Engineer: The target is a secreted protein/lipoprotein from Streptomyces: MLYRAYWQELERLYADVGVDTGELKEFAVGEALVSAQKDIKDMHGANQVITGKVLLGEPAVTKSEMKSKIPKVFLSTCLDVSKWKVTTADTGKPLSLPSTRLTKYIVEATVEKWPEGWRVIRDRPKGKAC

The starting nanobody is: EVQLVESGGGLVQPGGSLTLSCAASGFTFSIPLMAWYRQAPGKKRELVAGIFDSGSPRYMDSVKGRFTISRDNAKNSVYLQMNSLRAEDTAVYYCATGQGPLASIFFDEGGFDLWGQGTLVTVSS

Predicted starting complex, target first:
């Protein structure tokens, strides 16, 4: 549930140069939050947006540490971004995509249960086809 | 302080081989994505190859079958084996790291936030 909402928020934020990334804190903390905010800032600062839908496979729990002070779950899933496009924000002109473009690949995420709710703390692309 | 240091560049005849190395220092974790870019005089910097910490590689079309990228996660090091070198491979080769969608999905150089100083490869008869 949370991991899908996290990606839905990223999808929204990537698509619009005018949006504030502050609400990403409702979905992420730590490495995941910092990396996402930086990527969005850098992309929008370069006058670029990403548009299109993300399709997220059913997340599989690969490990859980529920007995620790901060419960933690490790997820693996197939991320499908075949519909994503990079365009110039002010003109809508699409950028040429290299033949190396990754369209469907494994991502690994770590989520933690904080007092305010679950948060994604790490989200790593693995580059393996799925 | 985190750094990327390239080595292995040099002068080689057409058809020859070179191995480039990129050592990452100052990192306390496995780097999600490392890539090689190159820039020939008067040209834009272009992707050569990339590799994820899973070992999954990517190549530009013109180097497929001639270049092989590999990595040693314990050392945070990446290698580019270049075989059957051609004059058009002459360039400064840069090592870079990134993890966001611009790097990992699109291999856009704007998604790479740390770059090495480069190592020159010259292929001439």
């Amino acid at each position: 549930m949370l991991y899908r909402a996290y990606w839905q928020e990223l999808e929204r934020l990537y698509a619009d140069v005018g949006v504030d990334t502050g609400e990403l804190k409702e979905f992420a903390v730590g490495e995941a939050l910092v990396s996402a905010q930086k990527d969005i800032k850098d992309m929008h600062g370069a006058n670029q947006v990403i548009t299109g839908k993300v399709l997220l496979g059913e997340p599989a729990v690969t490990k859980s540490e529920m007995k620790s002070k901060i419960p933690k779950v490790f997820l693996s899933t197939c991320l499908d971004v075949s519909k994503w496009k990079v365009t110039t924000a002010d003109t809508g002109k699409p950028l040429s995509l290299p033949s190396t473009r990754l369209t469907k690949y494994i991502v690994e995420a770590t989520v933690e249960k904080w007092p305010e709710g679950w948060r994604v703390i790490r989200d790593r692309p693995k580059g393996k086809a799925c | 302080e985190v750094q990327l240091v390239e080595s292995g560049g040099g002068l080689v005849q057409p058809g020859g081989s070179l191995t480039l190395s990129c050592a990452a220092s100052g990192f306390t974790f496995s780097i999600p994505l490392m890539a090689w870019y190159r820039q020939a005089p008067g040209k834009k910097r272009e992707l050569v190859a990339g590799i994820f910490d899973s070992g999954s590689p990517r190549y530009m079309d013109s180097v497929k079958g001639r270049f092989t990228i590999s990595r040693d996660n314990a050392k945070n090091s990446v290698y580019l084996q270049m075989n059957s070198l051609r004059a058009e491979d002459t360039a400064v080769y840069y090592c870079a790291t990134g993890q966001g969608p611009l790097a990992s999905i699109f291999f856009d150089e704007g998604g790479f936030d740390l770059w090495g100083q480069g190592t020159l490869v010259t292929v001439s008869s």

Analyst: Every structure and binding effect described here is computed, not measured.

Engineer: With each chain numbered sequentially, is binding preserved with histidine in place of the nanobody's Arg58?

Analyst: Yes, predicted binding is essentially preserved. This CDR2 position trades a hydrogen bond to the target's Gly127 backbone for one to Thr100 and stops touching Leu102. The binder's Ser56 also loses its bond to that backbone. The starting design remains the current lead.

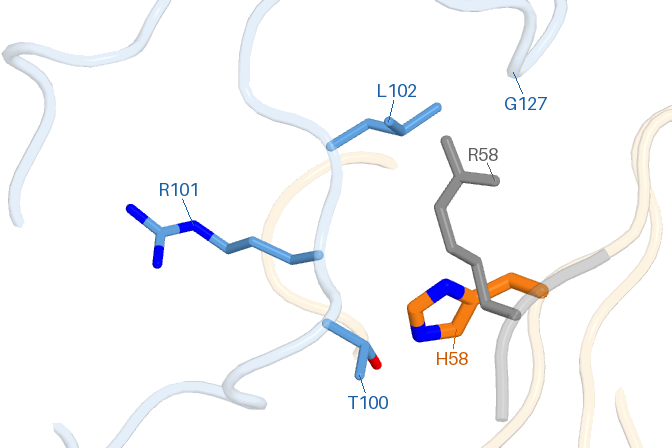
Histidine (orange) in place of Arg58 (gray), with target Thr100, Leu102 and Gly127 (blue). Only one of the repeated predictions is pictured each time, with dashes for its possible hydrogen bonds; the text counts only contacts that most of the models share.

Engineer: Compared with the current lead, does glutamate in place of Asp113 improve binding?

Analyst: No, predicted binding is on a par. This CDR3 residue still rests against the target's Lys38 but loses their salt bridge, which therefore seems dispensable.

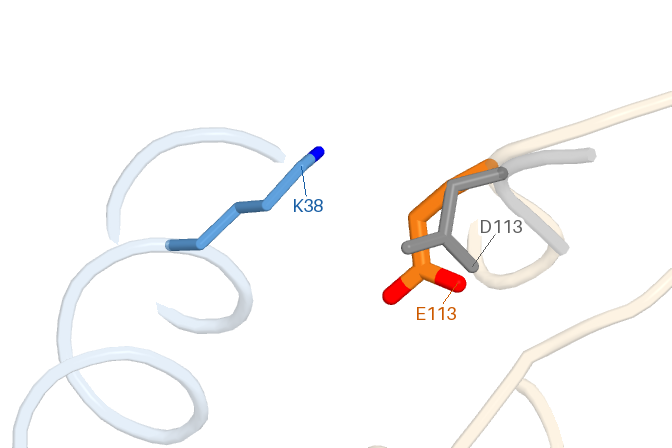
Glutamate in place of Asp113, with target Lys38.

Engineer: True or false: leucine in place of Phe29 strengthens binding.

Analyst: False; modelled binding is essentially unchanged. In CDR1, phenylalanine only grazes the target's Arg124, and leucine merely brushes Arg124 and Glu31.

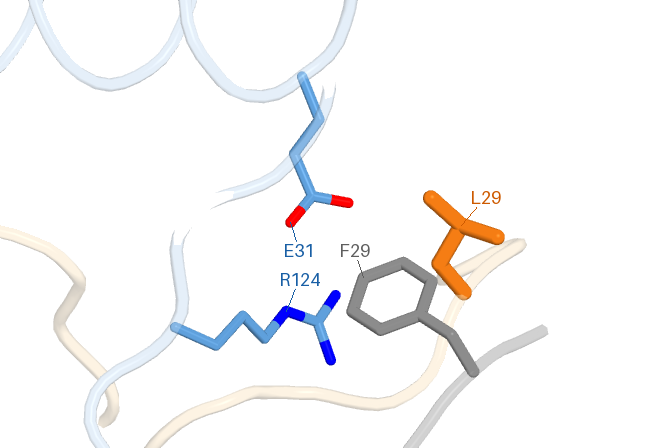
Leucine in place of Phe29, with target Glu31 and Arg124.

Engineer: Does isoleucine in place of Phe52 improve recognition of the target?

Analyst: No, predicted recognition worsens greatly. The CDR2 ring lies against the target's Pro125, Lys126 and Gly127. The variant cannot be placed reliably, but a branched side chain may fit that stretch less well than a flat one.

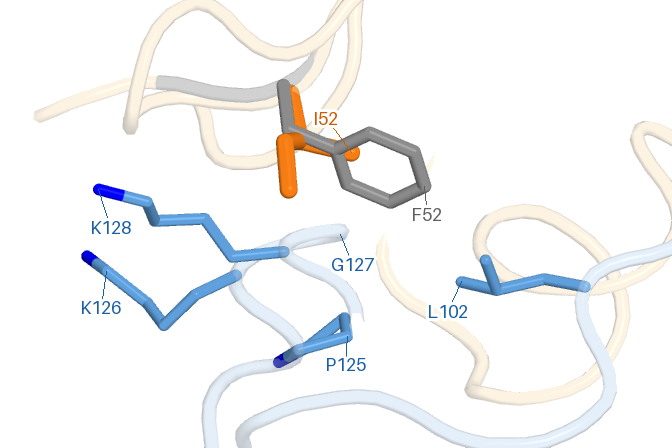
Isoleucine in place of Phe52, laid onto the earlier design's pose, with target Pro125, Lys126 and Gly127.

Engineer: Is binding preserved with proline in place of Ile105?

Analyst: No, it's predicted to fall. This CDR3 isoleucine nestles against the target's Val81, Trp84 and Tyr105. Proline might sacrifice that hydrophobic fit or bend the loop, though its pose is too uncertain to tell.

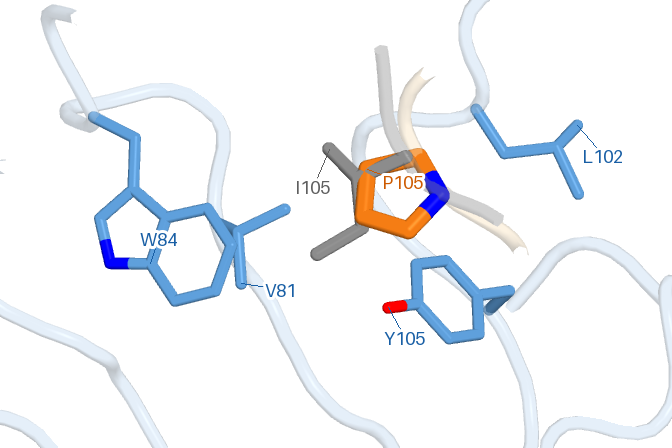
Proline in place of Ile105, with target Val81, Trp84 and Tyr105.

Engineer: Against the current lead, does tyrosine in place of Phe52 improve binding?

Analyst: No, computed binding is comparable. Tyrosine keeps the contacts with the target's Pro125, Lys126 and Gly127, supporting the idea that the aromatic ring matters. Elsewhere, the binder's Asp113 loses its packing against target Lys38.

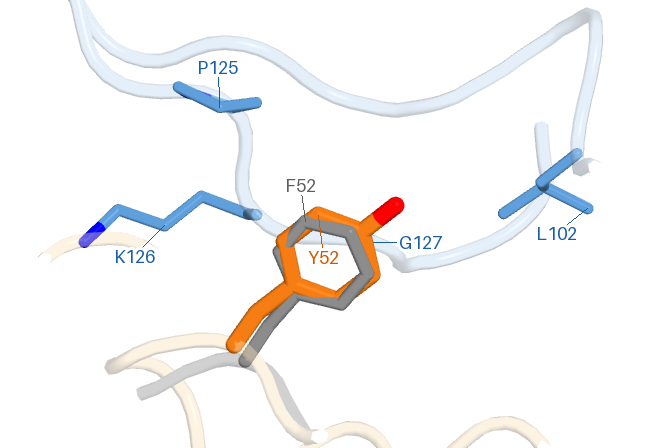
Tyrosine in place of Phe52, with target Pro125, Lys126 and Gly127.

Engineer: True or false: arginine in place of Gly110 strengthens binding.

Analyst: True, predicted binding improves greatly. Glycine makes no lasting contact, whereas arginine reaches from CDR3 to hydrogen-bond with the target's Gln48 and Asp42 backbone, while its own backbone bonds to Lys38. The binder's Leu102 also gains a backbone bond to target Asp39. These links apparently outweigh losses at the binder's Gln99 and Pro101. This design becomes the current lead.

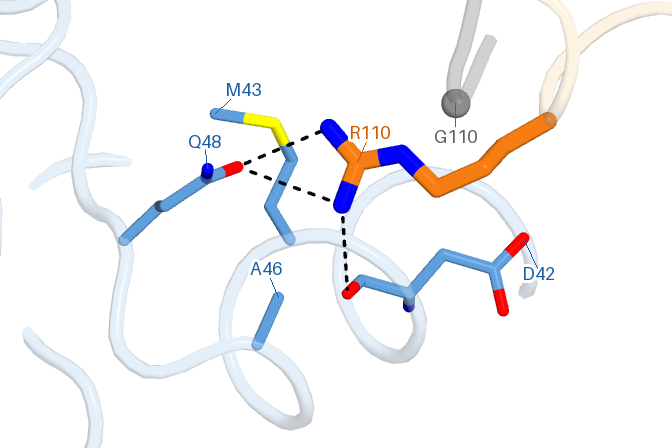
Arginine in place of Gly110, with target Asp42 and Gln48.

Engineer: Does leucine in place of Pro32 improve recognition?

Analyst: No, modelled recognition worsens. The CDR1 proline sits against the target's Arg124, while leucine finds no stable partner. The compact, rigid ring probably fits better.

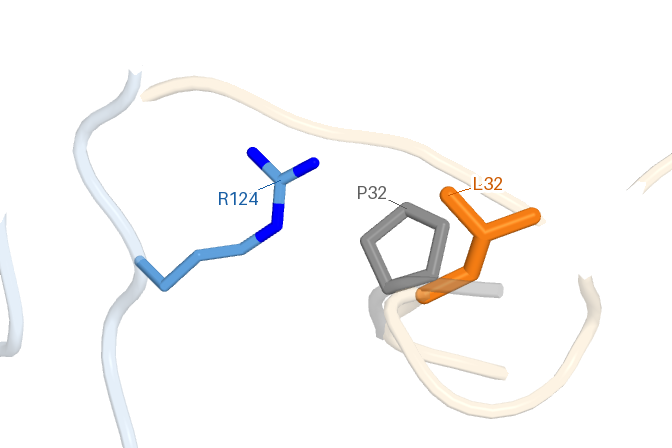
Leucine in place of Pro32, with target Arg124.

Engineer: Is binding preserved with arginine in place of Asp108?

Analyst: No, predicted binding is reduced. The CDR3 aspartate has no persistent target contact. Arginine bonds to the target's Gln48, but the binder's Arg110 loses that same partner, so the two arginines may compete.

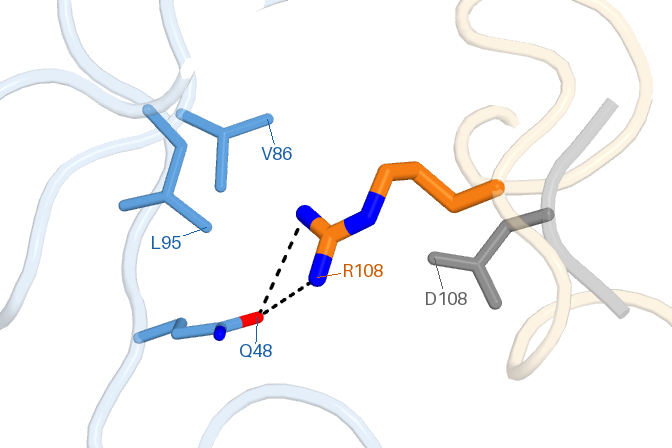
Arginine in place of Asp108, with target Gln48, Val86 and Leu95.

Engineer: Compared with the current lead, does phenylalanine in place of Arg110 improve binding?

Analyst: No, computed binding declines. The ring touches the target's Ala46, but the hydrogen bonds to Lys38, Asp42 and Gln48 disappear. This suggests that arginine supplies useful polar contacts beyond mere bulk.

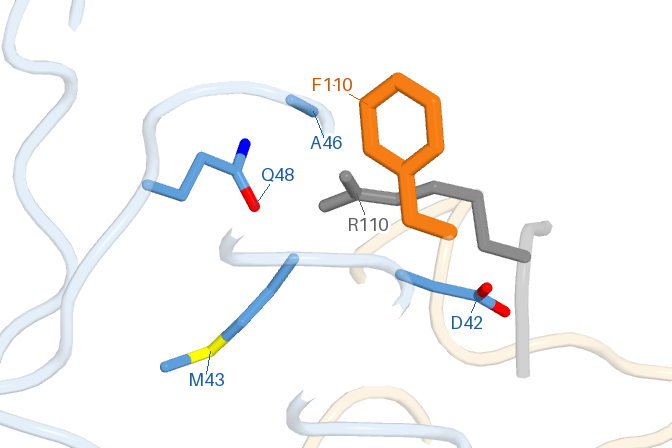
Phenylalanine in place of Arg110, with target Asp42, Ala46 and Gln48.

Engineer: True or false: leucine in place of Phe106 strengthens binding.

Analyst: False; binding is predicted to weaken. This CDR3 phenylalanine spans the target's Ile50, Trp84, Val86 and Leu97. Leucine reaches only Trp84 and Leu97, and seems too small for this hydrophobic patch.

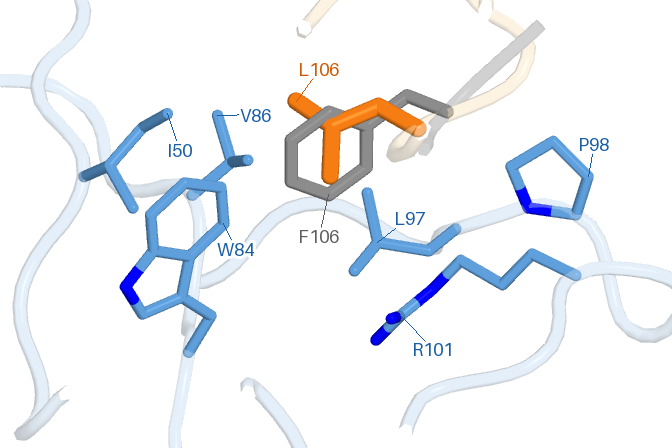
Leucine in place of Phe106, with target Ile50, Trp84, Val86 and Leu97.

Engineer: Does serine in place of Arg58 improve recognition?

Analyst: No, predicted recognition worsens. The hydrogen bond moves from the target's Gly127 backbone to that of Thr100, and the binder's Asp53 loses its salt bridge to target Arg124. Histidine gives up the Gly127 bond without penalty in the starting design, so serine's small size or the neighbouring shifts may be responsible.

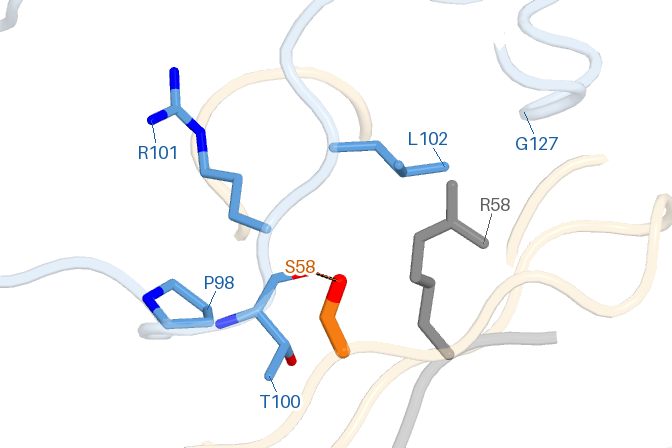
Serine in place of Arg58, with target Thr100 and Gly127.

Engineer: Is binding preserved with asparagine in place of Gly100?

Analyst: No, modelled binding drops sharply. The CDR3 glycine only skims the target's Ser35 and Asp39, while asparagine touches and hydrogen-bonds to Asp39. The binder's Asp53 loses packing against target Lys126, but the contacts hardly explain so large a drop. The loop may need glycine's backbone freedom.

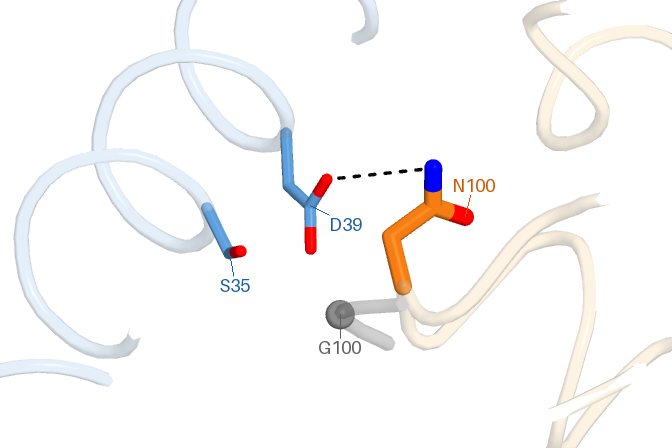
Asparagine in place of Gly100, with target Ser35 and Asp39.

Engineer: Against the current lead, does histidine in place of Pro101 improve binding?

Analyst: Yes, predicted binding improves. The CDR3 proline touches only the target's Tyr14. Histidine instead settles among the target's Trp7, Tyr105, Asp123 and Pro125, hydrogen-bonding to Tyr105 and Asp123 and, through its backbone, to Asp39. A polar ring seems well matched to this mix of aromatic and acidic residues. This design, which retains Arg110, becomes the current lead.

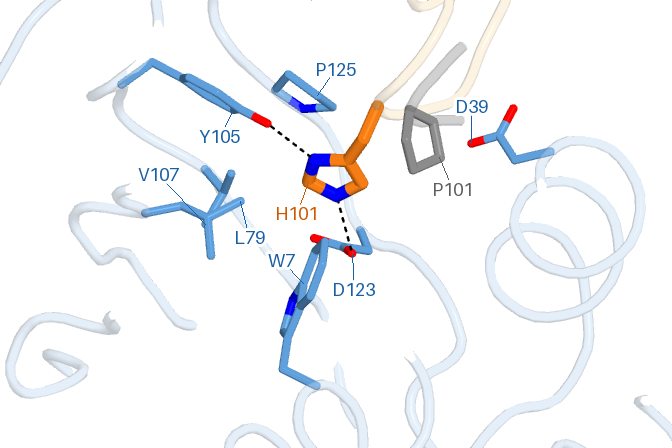
Histidine in place of Pro101, with target Trp7, Asp39, Tyr105, Asp123 and Pro125.

Engineer: True or false: tyrosine in place of Asp53 strengthens binding.

Analyst: False; computed binding gets much weaker. The CDR2 aspartate forms salt bridges with the target's Arg124 and Lys126, whereas neutral tyrosine scarcely reaches Lys126. Losing the charge pairing is the likely cause, and the binder's Ser30 also loses a hydrogen bond to target Arg124.

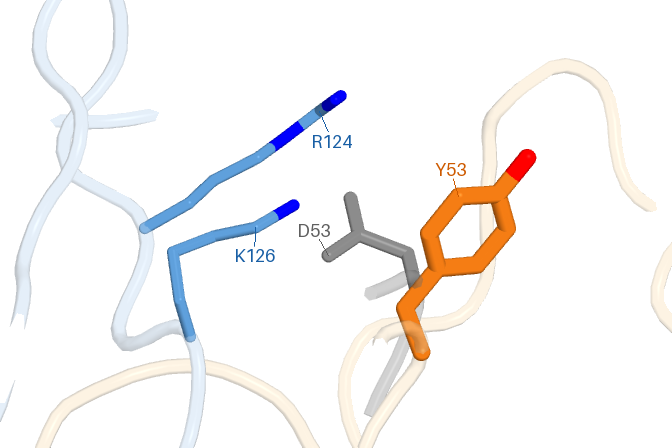
Tyrosine in place of Asp53, with target Arg124 and Lys126.

Engineer: Does glutamine in place of Ser56 improve recognition?

Analyst: No; predicted recognition is about the same. This CDR2 position stays against the target's Gly127 and swaps a hydrogen bond to the Lys126 backbone for contact with Lys128, apparently an even trade. The current lead keeps serine.

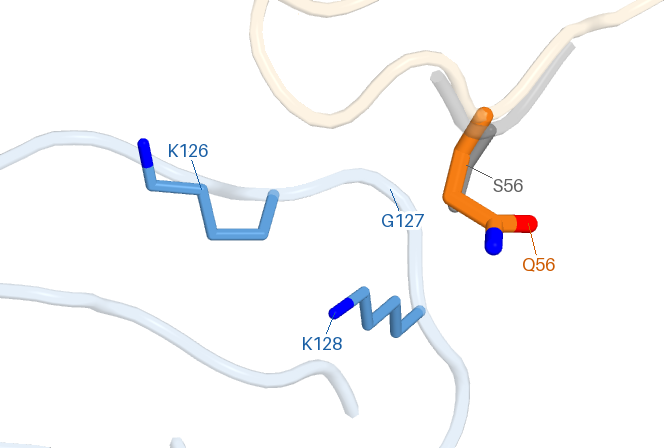
Glutamine in place of Ser56, with target Lys126, Gly127 and Lys128.

Engineer: Is binding preserved with methionine in place of Ser104?

Analyst: No, it's predicted to fall steeply. The small CDR3 serine tucks against the target's Pro125. Methionine may crowd that spot, but there is no dependable model of the complex to confirm it.

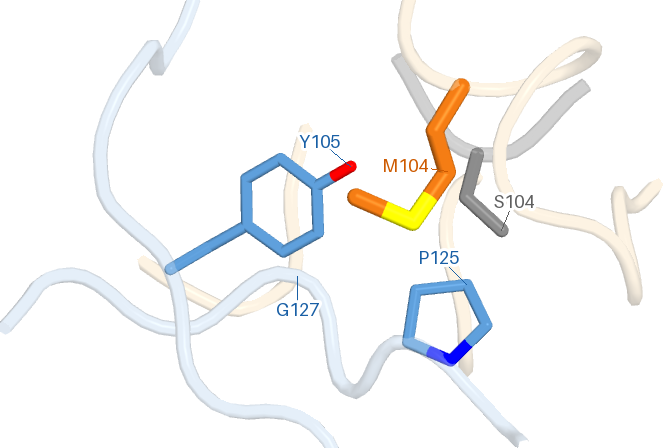
Methionine in place of Ser104, with target Tyr105, Pro125 and Gly127.

Engineer: Which design comes out best overall?

Analyst: The one with arginine in place of Gly110 and histidine in place of Pro101. Its interface is modelled with confidence, and it is predicted to bind far better than the starting design: EVQLVESGGGLVQPGGSLTLSCAASGFTFSIPLMAWYRQAPGKKRELVAGIFDSGSPRYMDSVKGRFTISRDNAKNSVYLQMNSLRAEDTAVYYCATGQGHLASIFFDERGFDLWGQGTLVTVSS

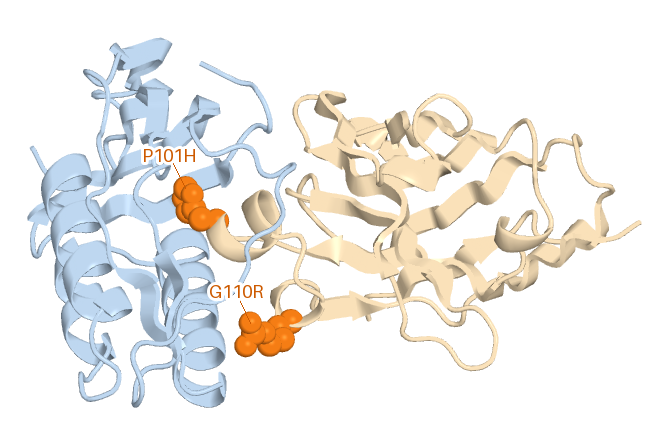
The final complex, with the target pale blue, the binder pale orange and the changed side chains as orange spheres.

Engineer: What does this target want from a binder?

Analyst: In CDR2, the predictions favor an aromatic ring at position 52, lying along the target's Pro125 to Gly127, and aspartate at 53, facing its Arg124 and Lys126. In CDR3, they favor hydrophobic Ile105 and Phe106 for the surface around the target's Trp84 and Leu97. They also favor the polar ring of the binder's His101 near target Tyr105 and Asp123, and the long hydrogen-bond donor Arg110 at the target helix bearing Lys38 and Asp42.

Binder positions 29, 56 and 113 tolerate the changes tried, and 58 accepts histidine in the starting design. The predictions argue against enlarging the binder's Gly100 or Ser104, replacing Pro32 with leucine, shrinking Arg58 to serine, or adding a second arginine at 108. As positions 100 and 108 show, a new hydrogen bond alone does not ensure better predicted binding.